# Fitting a nanobody to a helical face of an anti-sigma factor antagonist

A surface that mixes exposed hydrophobic side chains with charges of both signs poses a double problem: a binder must cover the greasy parts without stranding a charge. Here that surface is a largely helical patch on an anti-sigma factor antagonist from a Spirochaetota bacterium, and the binder is a nanobody. All structures and binding effects described here come from prediction, not laboratory measurement.

Target sequence: MNIKHEIKDRVLIISIEGELISPQALDTDKHIIALIEKEKKERVIIDLTKVDFIDSTGLGILVTIRLYCKKNKILFATVGVNEKIKRTFTVTEMTSFLNIHDTIDKLL

Starting nanobody: QVQLVESGGGLVQAGGSLRLSCAASGFSSSIIMTRWYRQAPGKEREWVAAIPSDGGDTYYADSVKGRFTISRDNAKNTVYLQMNSLKPEDTAVYYCNVLYIDRSGRVSAYWGQGTQVTVSA

The predicted pose of the binder on its target:
């Protein structure tokens, strides 16, 4: 699992590649939150375009980052969720809670 | 030691109103959302409404938008479902559900036992 980031204006874009599952995803929320604290941008986008699978641990990581952003008044969005991952998000309200969009283009 | 206590169900005529309550206690882990589901006889359980724990926007199924309102009283750790303009098709057992992050960092759900709502024609 690889994590990259880039900055476009006031937006921090964090791209994840691979599988967001236990055990390899452990502490990913801590690493991403540390990056958000360091970069101090107004908006954070988690790009999941290259993520193949998410389990309950991976979902917990996304939720933890979302709650951190809300608490600190940082705008949060998620992009690039494939059909397999959408089935993991079987509850409609989680799609809205994580502010999921098909592509990043509509967010920039 | 987690508990969800639902109340407020009953019999009401079409066009009437009911308010359901869900009191949560014993959650030492992070709560993400409190949700309402319902299950009519012979049908699958369906999602109705949700309210995030952090004061974000509320969410509703299309079938109840404009008629139902979900809200929270943080002082009482209680979530409410105000149901107005009730229809016979709203007849179901209504379940409170808490979505939370457990001690292992996994997203988990805890279900209440349900409360019956019956809407007569």
């Amino acid at each position: 699992m690889n994590i990259k980031h880039e900055i476009k204006d006031r937006v921090l874009i964090i791209s994840i590649e691979g599988e967001l599952i236990s055990p390899q995803a452990l502490d990913t929320d801590k690493h991403i939150i540390a990056l958000i604290e360091k970069e101090k941008k107004e908006r954070v986008i988690i790009d999941l375009t290259k993520v193949d699978f998410i389990d309950s641990t991976g979902l917990g990581i996304l939720v933890t980052i979302r709650l951190y952003c809300k608490k600190n008044k940082i705008l949060f969005a998620t992009v690039g969720v494939n059909e397999k991952i959408k089935r993991t998000f079987t509850v409609t309200e989680m799609t809205s809670f994580l502010n999921i969009h098909d592509t990043i283009d509509k967010l920039l | 030691q987690v508990q969800l206590v639902e109340s407020g169900g009953g019999l009401v005529q079409a066009g009437g109103s009911l308010r359901l309550s869900c009191a949560a206690s014993g959650f030492s882990s992070s709560i993400i959302m409190t949700r309402w589901y319902r299950q009519a006889p012979g049908k699958e359980r369906e999602w109705v409404a949700a309210i995030p724990s952090d004061g974000g926007d509320t969410y509703y199924a299309d079938s109840v938008k404009g008629r139902f309102t979900i809200s929270r009283d943080n002082a009482k750790n209680t979530v409410y479902l105000q149901m107005n303009s009730l229809k016979p098709e709203d007849t179901a057992v209504y379940y409170c559900n808490v979505l939370y992050i457990d001690r292992s960092g996994r997203v988990s759900a805890y279900w209440g036992q349900g409360t019956q709502v019956t809407v007569s024609a």

Numbering runs sequentially along each chain, without an antibody scheme. Every substitution is in the binder, and each candidate is built on and compared with the reference, the best design so far.

## CDR1 and CDR3

The first candidate carries p.Met33Val in CDR1. The starting design has no reliable docked position, so Met33 has no assignable partners. With valine introduced, the predicted verdict for binding is impairment. This model does not settle either, leaving no contacts to explain the loss.

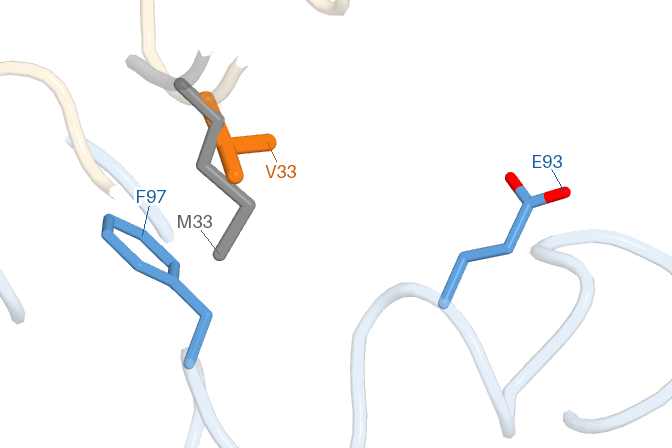
The p.Met33Val substitution near target Glu93 and Phe97, with the old side chain gray, the new one orange and target residues blue. Dashes in these pictures mark polar contacts in a single prediction; the text goes by what most predictions agree on, which may be fewer bonds.

A change is made to CDR3 of the same unplaced design: p.Ile101Leu. The predicted outcome is an improvement, and this becomes the reference. The nanobody now docks, with Leu101 against target Gly60. Moving the side-chain branch outward may suit the flat spot that a glycine leaves on a helix.

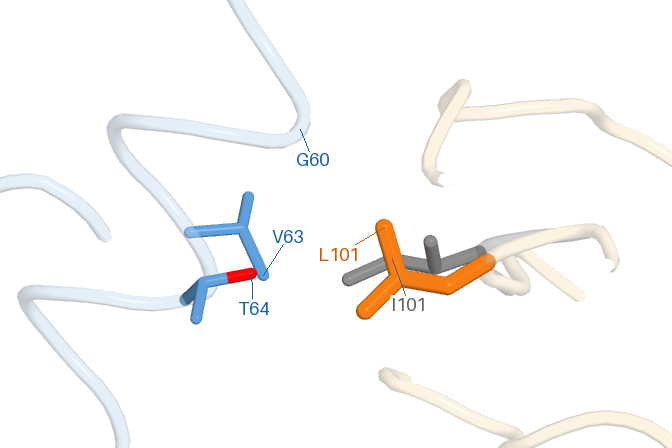
The p.Ile101Leu substitution with target Gly60, Val63 and Thr64.

Next is p.Asp102Ala, at a CDR3 residue with no persistent partner: no change in predicted binding. Alanine also stays clear of the target, so the charge seems dispensable. The reference stands.

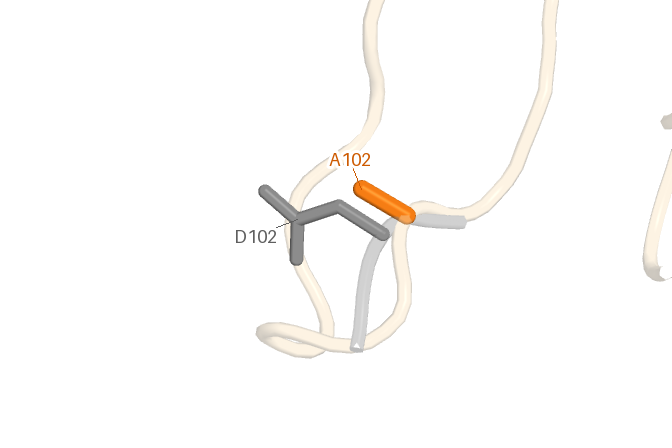
The p.Asp102Ala substitution, with no target residue close enough to draw.

In p.Gly105Pro/p.Ala109Glu, the glycine grazes target Ser56, Thr57 and Gly60, while the alanine has no lasting contact. The change is neutral for modelled binding and is not kept. Pro105 brushes a wider area, adding target Asp29, Ile61 and Thr64, and Glu109 stays free. Binder Asp54 gains a salt bridge and backbone hydrogen bond to target Lys70, but binder Leu99 stops packing on target Met94, perhaps an even trade.

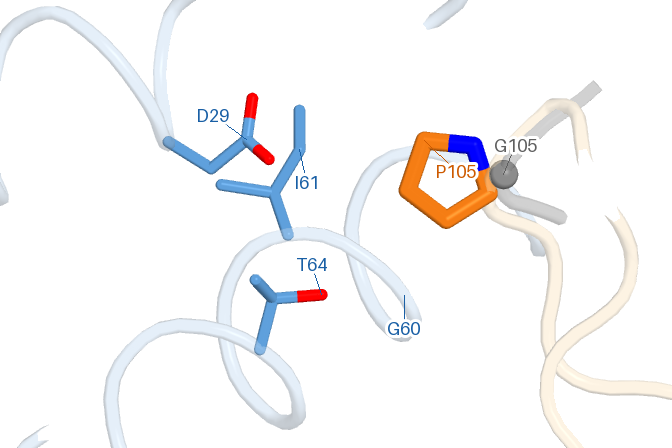
The p.Gly105Pro substitution with target Asp29, Gly60, Ile61 and Thr64.

## CDR2 and the basic edge

Binder Pro52 rests on target Phe97, binder Gly56 skims target Lys70, and binder Asp57 has no regular partner. Compared with the reference, p.Pro52Thr/p.Gly56Asp/p.Asp57Glu is predicted to enhance affinity, and all three substitutions are carried forward.

Thr52 keeps the packing, Asp56 forms a salt bridge with target Lys70, and Glu57 forms one with target Arg66. Binder Asp54 leaves target Arg66 and Leu67 for Lys70, and binder Leu99 loosens from target Met94. Better charge pairing is the likely gain, though this candidate cannot apportion the credit.

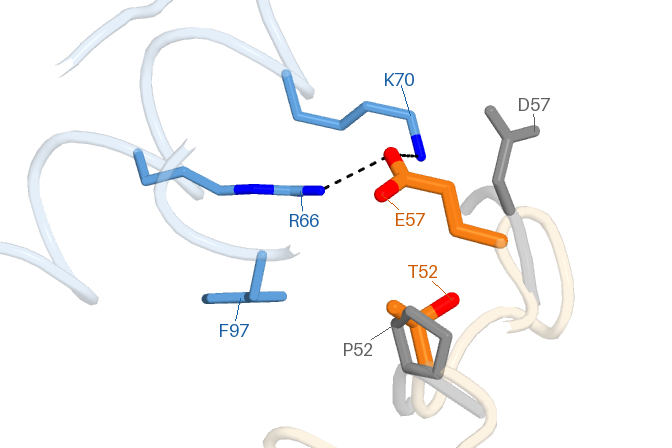
The p.Pro52Thr and p.Asp57Glu substitutions with target Arg66, Lys70 and Phe97.

## Around target Glu93 and Phe97

The candidate p.Arg35Ile/p.Val107Phe alters an arginine that packs and forms a salt bridge with target Glu93, and a valine that lies on target Leu59, hydrogen bonded backbone to backbone with target Ser56. Under these substitutions the predicted interface becomes far weaker, and they are dropped. No dependable pose remains; an unpaired glutamate, a crowded ring or both could be responsible.

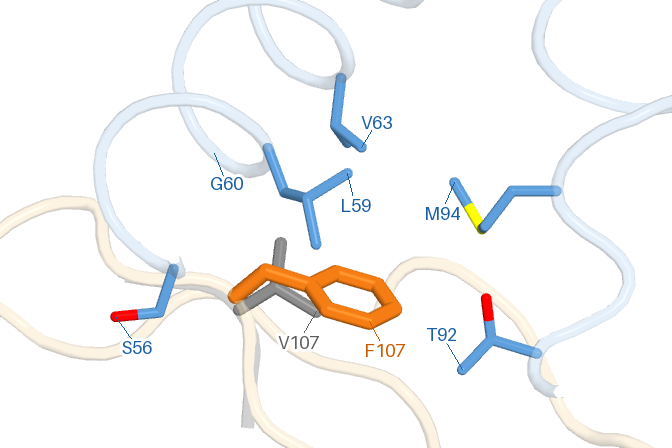
The p.Val107Phe substitution with target Ser56, Leu59, Gly60 and Met94.

If p.Thr52Lys replaces the threonine sitting on target Phe97, the predicted verdict is severe impairment. The model no longer places the nanobody with confidence. Compact proline and threonine both fit here, so lysine is probably too long, or too costly to bury with its charge.

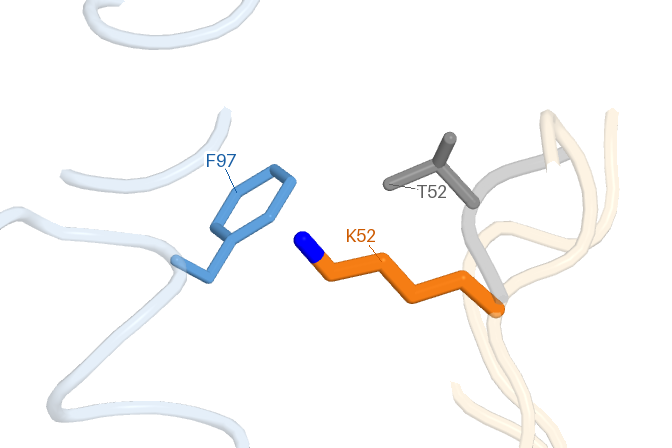
The p.Thr52Lys substitution beside target Phe97.

A paired change is made, p.Tyr59Phe/p.Arg106Thr, where the tyrosine packs against target Ser96 and the arginine against target Ser56 and Thr57. The computed outcome is a decline. Phe59 holds target Ser96 and adds Phe97, whereas Thr106 retains only target Ser56. Either the missing hydroxyl or the shorter reach may be the cost.

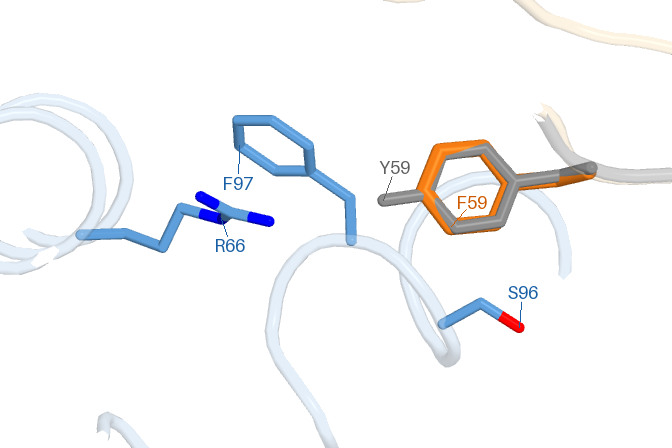
The p.Tyr59Phe substitution with target Arg66, Ser96 and Phe97.

Binder Ile32 lies against target Val63 and Phe97, binder Arg35 pairs with target Glu93, and binder Leu99 just reaches target Met94. Then comes p.Ile32Tyr/p.Arg35His/p.Leu99Phe: a far worse binder by prediction, with no trustworthy pose. The rings may overcrowd the interface, and mostly neutral histidine is a poor stand-in for arginine, but these effects cannot be separated.

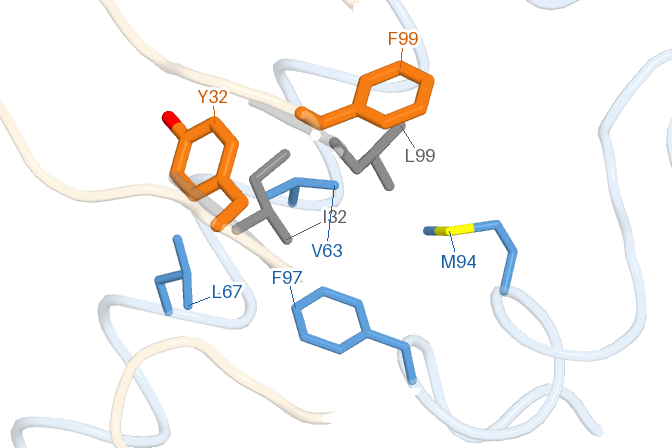
The p.Ile32Tyr and p.Leu99Phe substitutions, laid onto the earlier pose, with target Val63, Leu67, Met94 and Phe97.

The p.Met33Gln change, at a methionine now packed against target Glu93 and Phe97, hurts predicted binding. Glutamine only glances off them. Given the earlier valine result, this position seems to need both length and nonpolar character. The reference still dates from the fifth candidate.

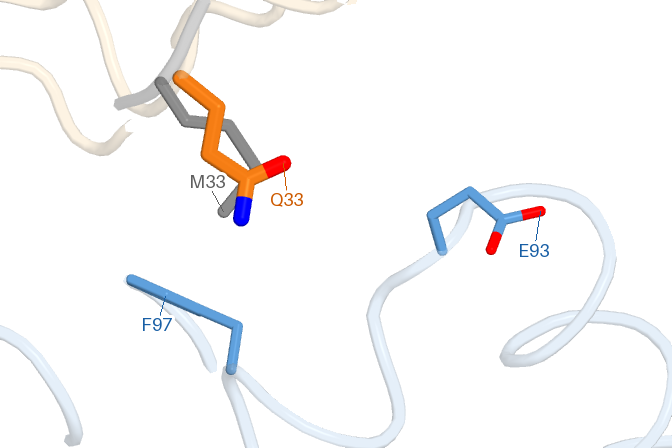
The p.Met33Gln substitution with target Glu93 and Phe97.

## CDR3 along the Gly60 helix

The pair p.Gly105Pro/p.Ala109Glu returns on the revised CDR2 background, with the glycine again grazing target Ser56, Thr57 and Gly60 and the alanine free. Compared with the reference, it is predicted to enhance affinity, and both substitutions are kept.

Pro105 now packs properly against target Asp29, Gly60 and Ile61, plausibly stiffening the loop as well. Glu109 has no steady partner, though an indirect contribution remains possible. Since this pair was neutral before, its value apparently depends on how CDR2 seats the nanobody.

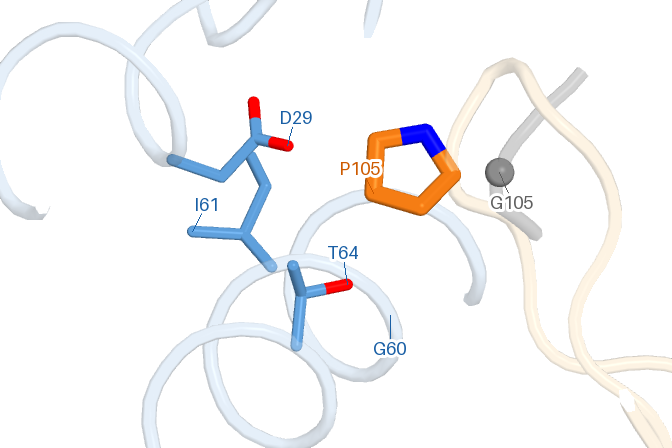
The p.Gly105Pro substitution with target Asp29, Gly60, Ile61 and Thr64.

Under p.Arg103Ser, which replaces an arginine lacking stable contacts, the modelled interface becomes neither stronger nor weaker. Serine is equally unengaged. Added packing elsewhere, of binder Asp56 on target Lys70 and binder Tyr59 on target Glu93, brings no evident benefit, and the reference stays.

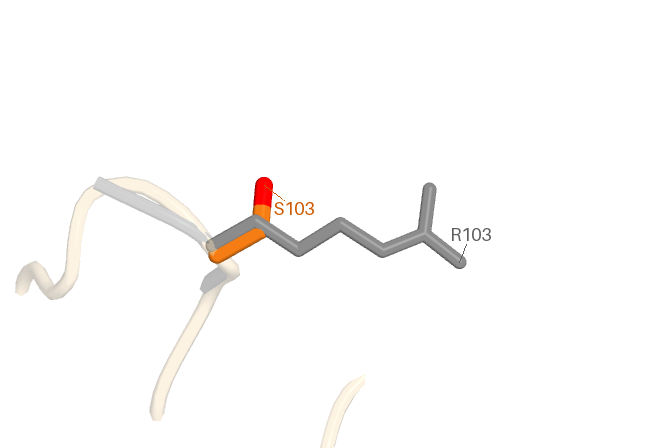
The p.Arg103Ser substitution, with no target residue near enough to show.

If p.Val107Ala trims the valine that touches target Leu59 and bonds to the backbone of target Ser56, the predicted verdict is improvement. This becomes the reference. Alanine preserves both interactions, while binder Ile32 gains target Leu67 and binder Tyr59 gains target Glu93 and Phe97. The smaller side chain probably lets the whole nanobody settle closer.

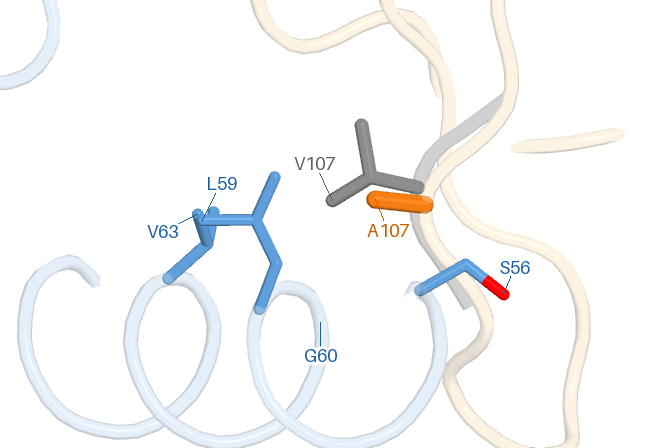
The p.Val107Ala substitution with target Ser56, Leu59, Gly60 and Val63.

## Contacts across CDR2 and CDR3

Another change is made, p.Ala50Lys/p.Pro105Ser, affecting an alanine against target Glu93 and the proline on target Asp29, Gly60 and Ile61. The predicted outcome is a steep decline, and the docking becomes uncertain. Lysine may lack room despite the nearby acid, and serine may give up proline's packing and rigidity; neither is tested alone.

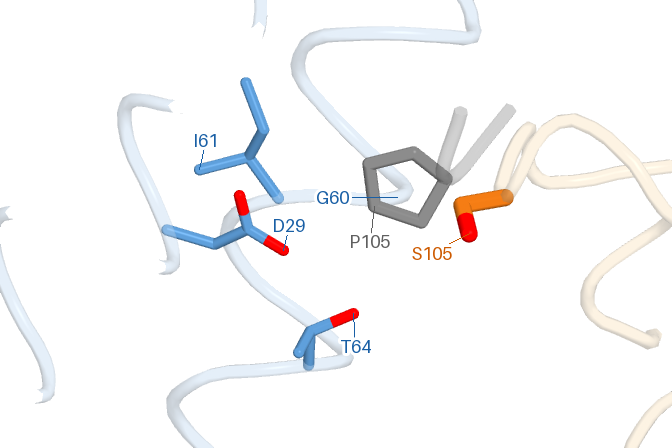
The p.Pro105Ser substitution with target Asp29, Gly60, Ile61 and Thr64.

Next, p.Asp56Gly removes an aspartate paired with target Lys70: a far worse predicted binder. Glycine makes no sustained contact, and binder Asp54 swings from target Lys70 back to Arg66. Binder Arg106 gains target Thr57, but binder Ile32 loses target Leu67, and framework Trp47 loses its hydrogen bond to target Glu93. Earlier designs dock with glycine here, so Asp56 seems to anchor this particular arrangement.

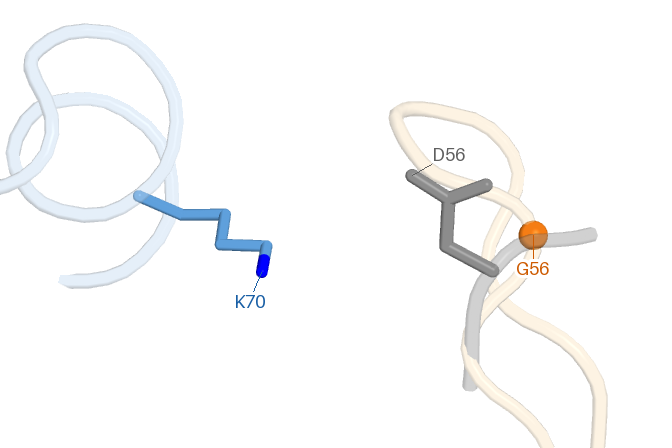
The p.Asp56Gly substitution beside target Lys70.

The p.Ala107Tyr change, at the alanine contacting target Ser56 and Leu59, hurts computed binding. Tyrosine packs on target Leu59 and Met94, but the backbone bond to target Ser56 disappears, as does the hydrogen bond from binder Trp47 to target Glu93. Bulk likely props the surfaces apart, consistent with the alanine and phenylalanine results.

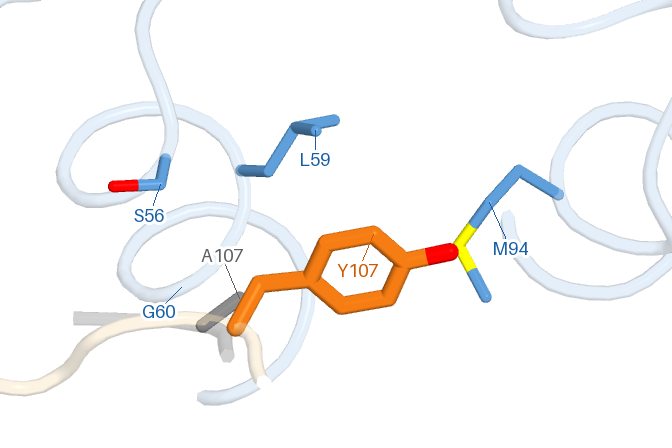
The p.Ala107Tyr substitution with target Ser56, Leu59, Gly60 and Met94.

Binder Tyr59 spans target Glu93, Ser96 and Phe97. Compared with the reference, p.Tyr59Leu is predicted to reduce affinity sharply, and no convincing pose survives. Phenylalanine still docked here, which suggests that a flat ring matters more than hydrophobicity alone.

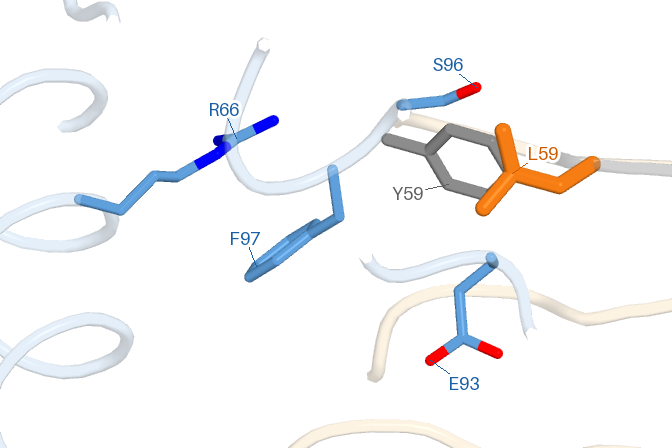
The p.Tyr59Leu substitution, laid onto the earlier pose, with target Arg66, Glu93, Ser96 and Phe97.

## What this surface asks of a binder

The best design is the thirteenth candidate, carrying p.Pro52Thr/p.Gly56Asp/p.Asp57Glu/p.Ile101Leu/p.Gly105Pro/p.Val107Ala/p.Ala109Glu. Its interface is modelled with confidence, and it is predicted to bind far better than the start.

Final nanobody: QVQLVESGGGLVQAGGSLRLSCAASGFSSSIIMTRWYRQAPGKEREWVAAITSDGDETYYADSVKGRFTISRDNAKNTVYLQMNSLKPEDTAVYYCNVLYLDRSPRASEYWGQGTQVTVSA

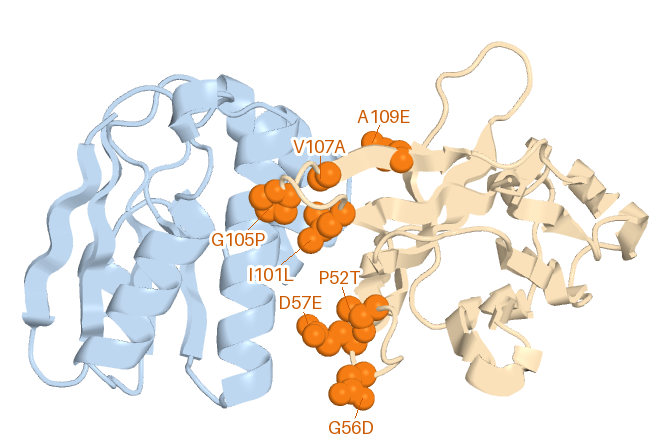
The final complex, with the target pale blue, the binder pale orange and side chains that differ from the start as orange spheres.

The predictions favor acids at binder positions 54, 56 and 57, facing target Arg66 and Lys70, with the most direct evidence for Asp56. Around target Glu93 and Phe97, they favor long, nonpolar Met33, a compact residue at 52 and aromatic Tyr59 on the binder. Binder Arg35 and Trp47 supply the glutamate's polar partners, Ala50 packs beside it, and Ile32 covers target Val63 and Leu67, although none of these is varied alone.

In CDR3, the models prefer leucine at 101, proline at 105 against the target's Gly60 helix, and alanine at 107, small enough to sit close while keeping the backbone bond to target Ser56. Binder positions 102 and 103 appear tolerant. The predictions argue against bulk at 107, lysine at 52, a short or polar residue at 33, and losing either the ring at 59 or the acid at 56.